# Fitting a nanobody to an integron protein from Stenotrophomonas ginsengisoli

One of the most distinctive residues at this site is a glycine. With no side chain in the way, it lets a binder come right up to the backbone, between hydrophobic residues and an acidic loop. It belongs to our target, an integron protein from Stenotrophomonas ginsengisoli, and the binder is a 121-residue nanobody.

Target sequence: MTCALTLLAACSSPAAAAPEAQPVWVGEQPDLDACGGLGQISGNGPQAVHAGPGNQHAVIARLQPGTPAWLCDSAGDGQWIGIVHADDPDQDCGVSVAVPTHQPYRGPCRSGWVRATAVQLLAG

Starting nanobody: QVQLVESGGGSVQAGGSLRLSCAASGYIGLILYMAWFRQAPGKGDERVAVISLFSGKTNYADSVKGRFTISQDNAKNTVYLQMNSLKPEDTALYYCASLLNQRGELRPNNWGQGTQVTVSS

Each step makes one or more substitutions in the working design, the best so far, within the binding loops CDR1, CDR2 and CDR3. Positions run sequentially along each chain, without antibody numbering. All structures and binding effects here are computed, and would need experiments to confirm them.

## CDR2 and the glycine patch

The first step changes S to T at position 52, in CDR2. Predicted binding is better than that of the starting design. Serine only grazes the target's G36, whereas threonine rests against it, and the binder's F54 gains contact with target L122 and A123. The extra methyl group probably fills a little space over the glycine. T52 joins the working design.

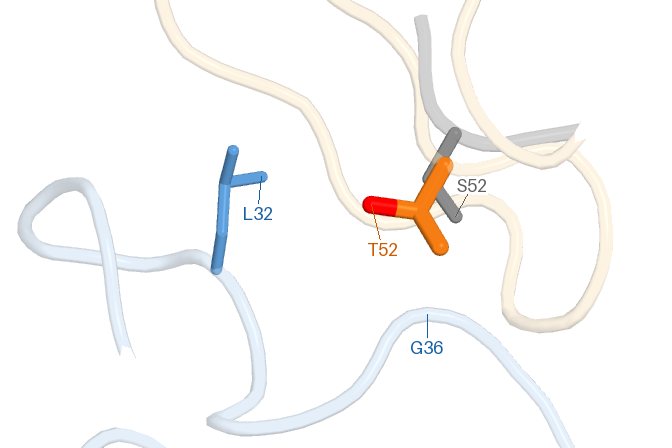
S to T at position 52, with the old side chain in gray, the new one in orange, and target L32 and G36 in blue. Only one of the repeated predictions is pictured each time, with dashes for its possible hydrogen bonds; the discussion ignores those that don't recur across predictions.

Next comes F to L at position 54. The modelled complex appears far less stable than the working design. Phenylalanine lies across target G37, L38 and L122 through G124, while the leucine variant cannot be placed reliably. This patch may need a broad, flat ring, so F54 stays.

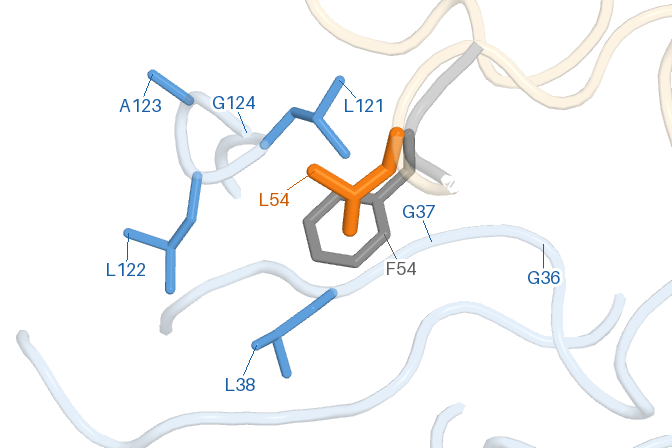
F to L at position 54, beside target G37, L38 and L121 through G124.

## CDR3 along the target's strand

In CDR3, N to R at position 101 is predicted to be about neutral for binding. Asparagine hydrogen bonds to the backbone of target C72, while its main chain pairs with target S74. Arginine preserves these bonds, reaches the backbone of target V26 and G27, and forms a salt bridge with E28. The additions bring no clear gain, perhaps because immobilizing a long side chain has a cost. N101 remains.

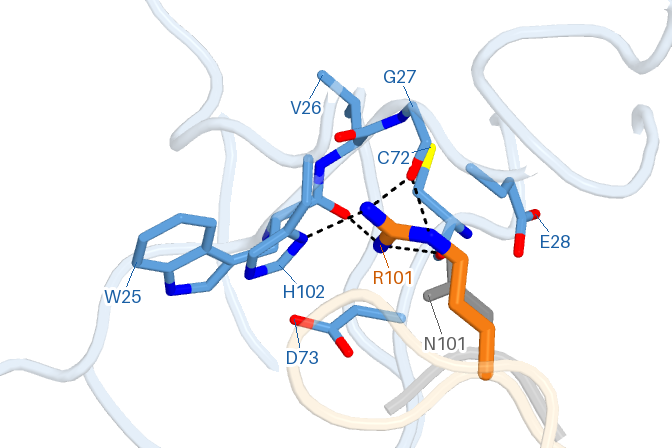
N to R at position 101, with target V26, G27, E28 and C72.

The variant with R to Y at position 103 is computed to bind much like the working design. Both residues lean on target W25 and bond to D73 through their main chain. Tyrosine also meets target A75 and W113, without evident benefit, and the substitution is not adopted.

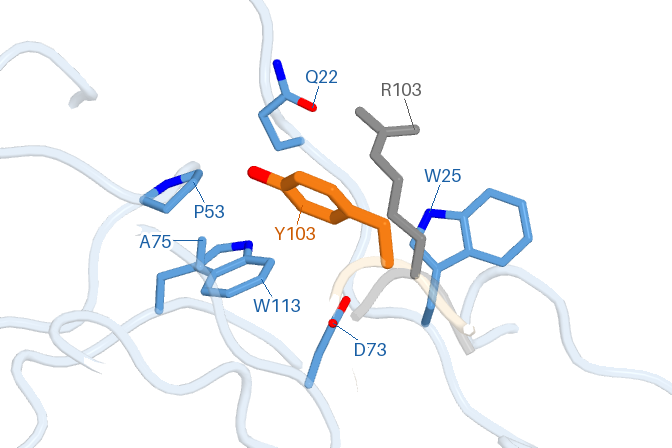
R to Y at position 103, near target W25, D73, A75 and W113.

The next step pairs R to L at position 103 with L to R at position 106. Predicted binding is far worse than that of the working design. The original residues touch target W25 and E28, respectively. Arginine near E28 sounds attractive, but no dependable bound structure emerges, and either substitution could be responsible. Both are dropped.

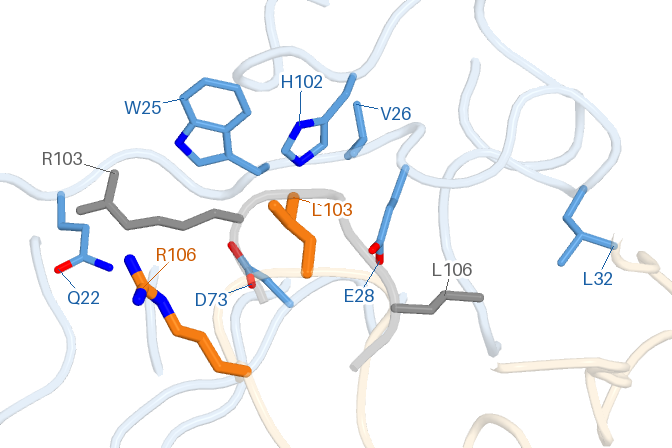
R to L at position 103 and L to R at position 106, with target W25, E28 and D73.

Carrying N to W at position 101, the modelled complex appears much less stable than the working design. Tryptophan contacts target G27, E28 and H102, but gives up the C72 bond and the backbone pairing with S74, though another bond to S74 survives. The binder's L100 also loses target D77 and G78. The bulky ring seems to push CDR3 out of alignment, and asparagine stays.

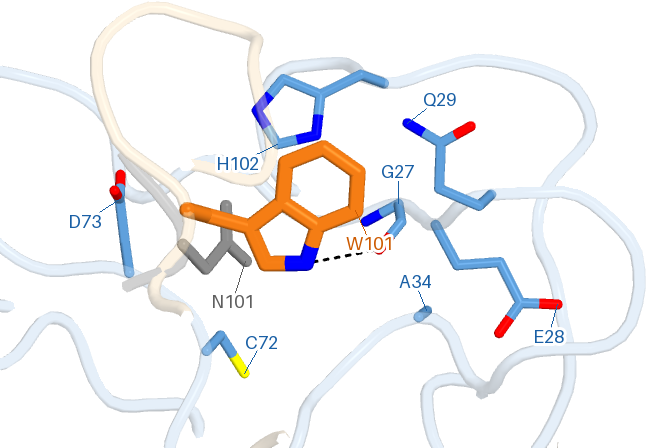
N to W at position 101, among target G27, E28, C72 and H102.

## The hydrophobic patch and the acidic loop

Together, L to H at position 30 in CDR1 and T to G at position 58 in CDR2 are predicted to be strongly detrimental. The binder's L30 nestles among target I81, A116, V119, Q120 and L121, while T58 only brushes target D31 and L32. The variant has no trustworthy placement. Polar histidine may suit that greasy patch poorly, or glycine may loosen CDR2. Neither is kept.

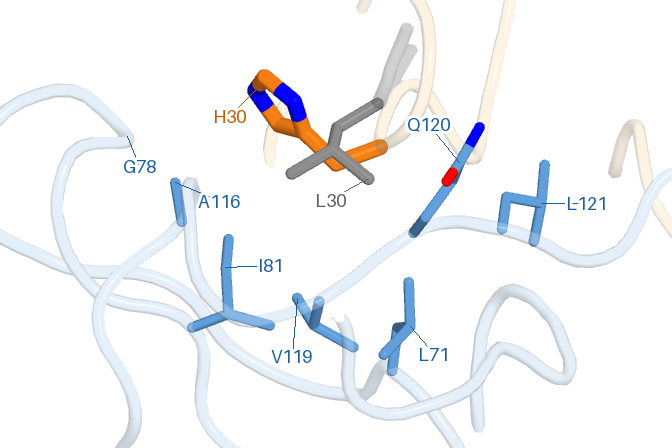
L to H at position 30, facing target I81, A116, V119, Q120 and L121.

Changing S to H at position 55, in CDR2, gives a weaker predicted binder than the working design. Serine hardly reaches target D33, whereas histidine presses against it and forms a hydrogen bond. Meanwhile, the binder's T52 trades its contact with target G36 for target L32. Accommodating the ring may cost more than the bond returns, so serine stays.

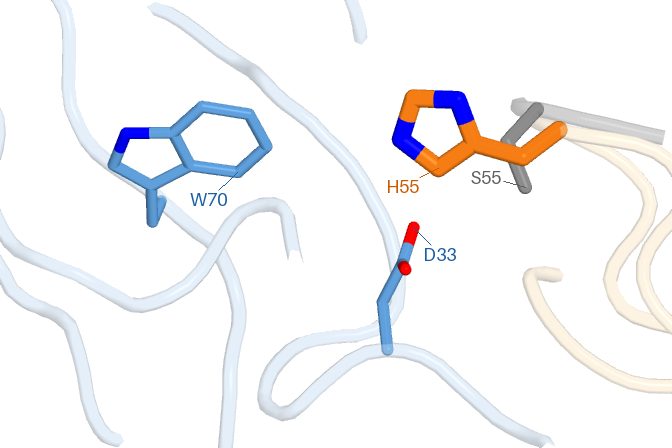
S to H at position 55, with target D33 and W70.

After F to H at position 54 and K to T at position 57, predicted binding is far worse than that of the working design. The pair removes both the phenyl ring over target G37 and L38 and the lysine that forms a salt bridge with target D33. No reliable complex is found, and the effects cannot be separated, although the result fits the earlier sensitivity of position 54. The pair is discarded.

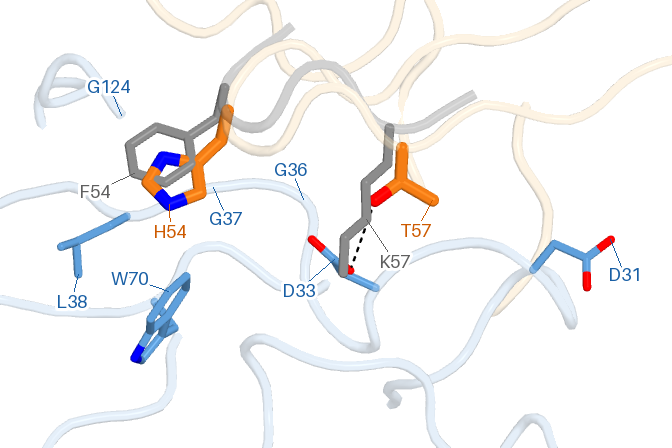
F to H at position 54 and K to T at position 57, near target D33, G37 and L38.

With S to N at position 55, the modelled complex appears more stable than the working design. Asparagine hydrogen bonds to target D33, as histidine does, but leaves the binder's T52 on target G36. A smaller donor plausibly makes the bond without crowding its neighbors. Although the binder's L106 loses contact with target E28, N55 is carried forward.

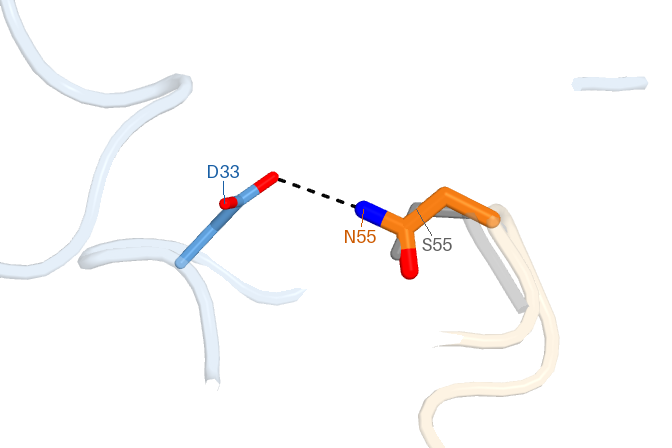
S to N at position 55, next to target D33.

## CDR3 and CDR2 around the target's loops

Combining N to G at position 101 with L to G at position 106 is predicted to be highly detrimental. G101 retains the main-chain bonds to target S74 but loses C72, and G106 has no lasting contact where leucine touched target Q29. The binder's L30, L32 and L100 lose contacts too. Missing side chains and a floppier CDR3 could both contribute, and neither glycine is kept.

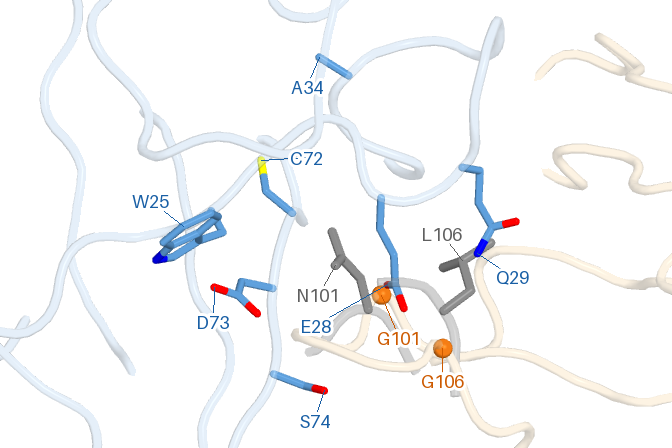
N to G at position 101 and L to G at position 106, with target Q29, C72 and S74.

The variant with V to I at position 50, in CDR2, is essentially no different from the working design in predicted binding. Either side chain only skims the target's L32. Nearby, the binder's N59 exchanges contact with that leucine for a hydrogen bond to target D31, possibly an even trade. V50 remains.

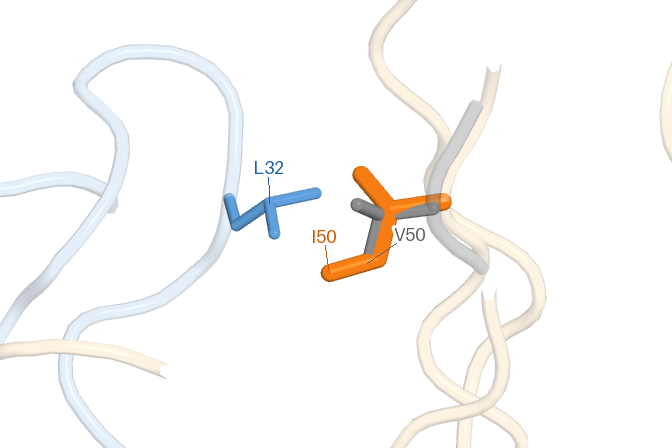
V to I at position 50, beside target L32.

Back in CDR3, a step combines Q to E at position 102 with L to Y at position 106. Predicted binding is better than that of the working design. Where glutamine made only glancing contact, glutamate sits against target A75 and bonds to the backbone of D77, despite their like charges. Tyrosine leaves leucine's partner, target Q29, to lie on target L32 and bond to the backbone of L32 and A34.

The binder's Y33 also gains bonds to the backbone of target D33 and A34, while N55 loses its D33 bond and other CDR2 contacts shift. Better engagement of the target's backbone may explain the gain, though neither substitution can be credited alone. Both enter the working design.

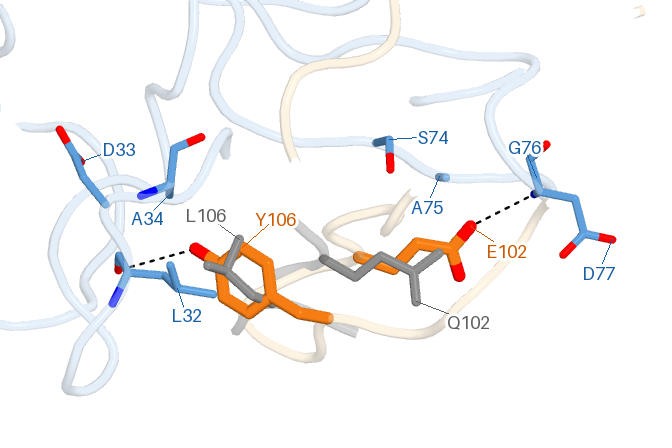
Q to E at position 102 and L to Y at position 106, with target L32, A34, A75 and D77.

Carrying N to K at position 101, the modelled complex appears less stable than the working design. Lysine keeps the bonds to target S74 but swaps the backbone of C72 for that of G27 and A34. The binder's Y33 also loses its newly gained bonds, and N101 stays. The C72 bond looks important: arginine retains it and breaks even, while the tryptophan, glycine and lysine variants all lack it and fare worse.

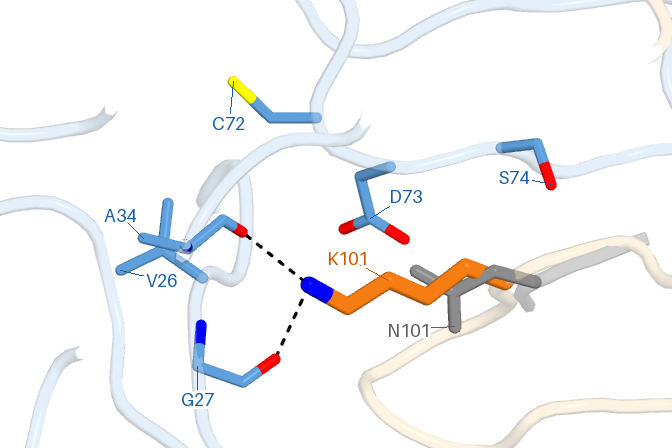
N to K at position 101, among target G27, A34, C72 and S74.

## CDR1 and CDR3 across the site

Applied together, L to V at position 30 and E to Q at position 102 are predicted to be very detrimental. The shorter valine scarcely reaches target A116 and V119, which leucine contacts well. Glutamine loses the snug fit at target A75 and the bond to the D77 backbone. Both positions lose grip, so their shares are unknown. L30 and E102 stay.

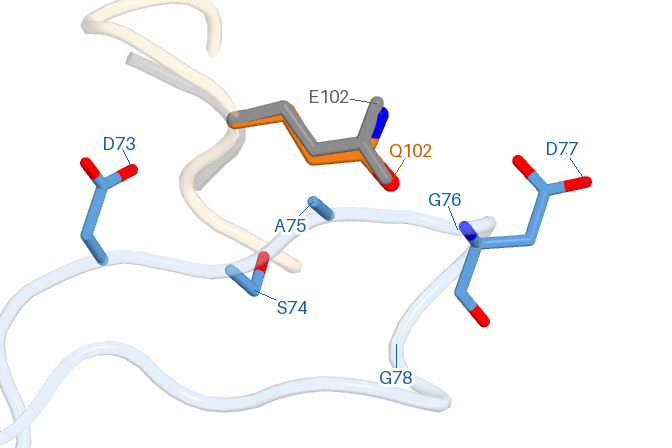
E to Q at position 102, alongside target D73 through G78.

The variant with L to V at position 32 and Y to I at position 106 is a far weaker predicted binder than the working design. In CDR1, valine keeps target G36 and L121 but exchanges L71 for G37. Isoleucine, with no hydroxyl, touches target Q29 and loses tyrosine's bonds to target L32 and A34. Either loss could matter, and both substitutions are set aside.

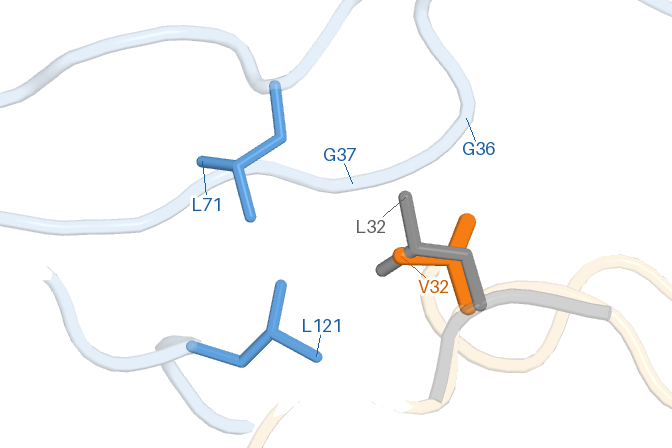
L to V at binder position 32, with target G36, G37, L71 and L121.

After Y to M at position 33 and G to K at position 104, predicted binding is much worse than that of the working design. The binder's Y33 covers target G36 and bonds to the backbone of D33, A34 and G36, while the main chain of G104 bonds to target H102. The variant yields no credible bound arrangement. Methionine lacks tyrosine's hydroxyl, and lysine may not fit where glycine does, but the cause is unresolved. Neither is kept.

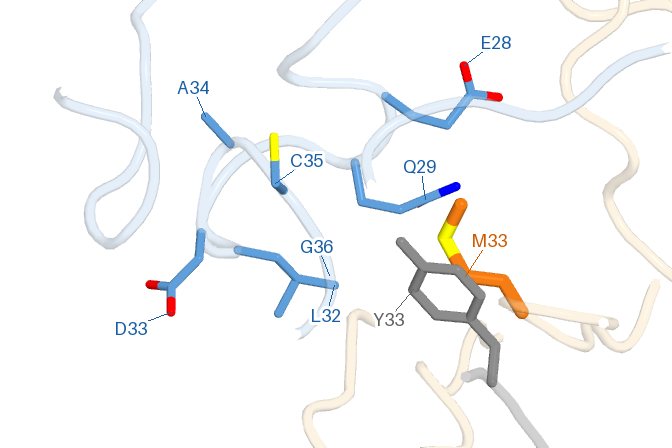
Y to M at position 33, near target D33, A34 and G36.

## What this target wants from a binder

The best design carries S to T at position 52, S to N at position 55, Q to E at position 102 and L to Y at position 106. It is predicted to bind far better than the starting nanobody, and its interface is modelled with confidence.

Final nanobody: QVQLVESGGGSVQAGGSLRLSCAASGYIGLILYMAWFRQAPGKGDERVAVITLFNGKTNYADSVKGRFTISQDNAKNTVYLQMNSLKPEDTALYYCASLLNERGEYRPNNWGQGTQVTVSS

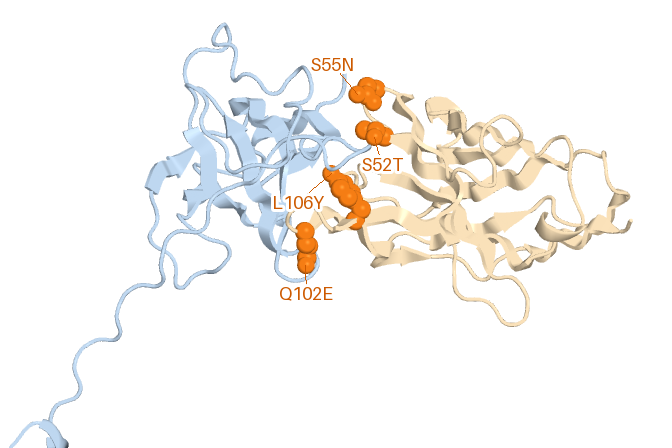
The final complex, with the target in pale blue, the binder in pale orange and side chains that differ from the start as orange spheres.

The predictions favor a binder that covers the target's hydrophobic surface and glycines closely. That means leucine at binder positions 30 and 32, against the patch around target L71, V119 and L121, threonine at 52 over target G36, and phenylalanine at 54 across target G37, L38 and W70.

They also favor hydrogen bonds to exposed target backbone. The binder's N101 holds target C72 and S74, its Y33 and Y106 engage the stretch from target L32 to G36, and its E102 reaches target D77. Asparagine is preferred to serine or histidine at binder position 55, although its bond to target D33 is absent from the final model. Support for binder positions 30, 32, 33, 102 and 106 comes from paired substitutions and is less certain.

The predictions argue against replacing the binder's F54 with leucine or giving up the C72 bond at position 101 and, more tentatively, against shortening the CDR1 leucines or removing the tyrosines at 33 and 106. Extra contacts alone, as with arginine at 101 or tyrosine at 103, bring no predicted gain.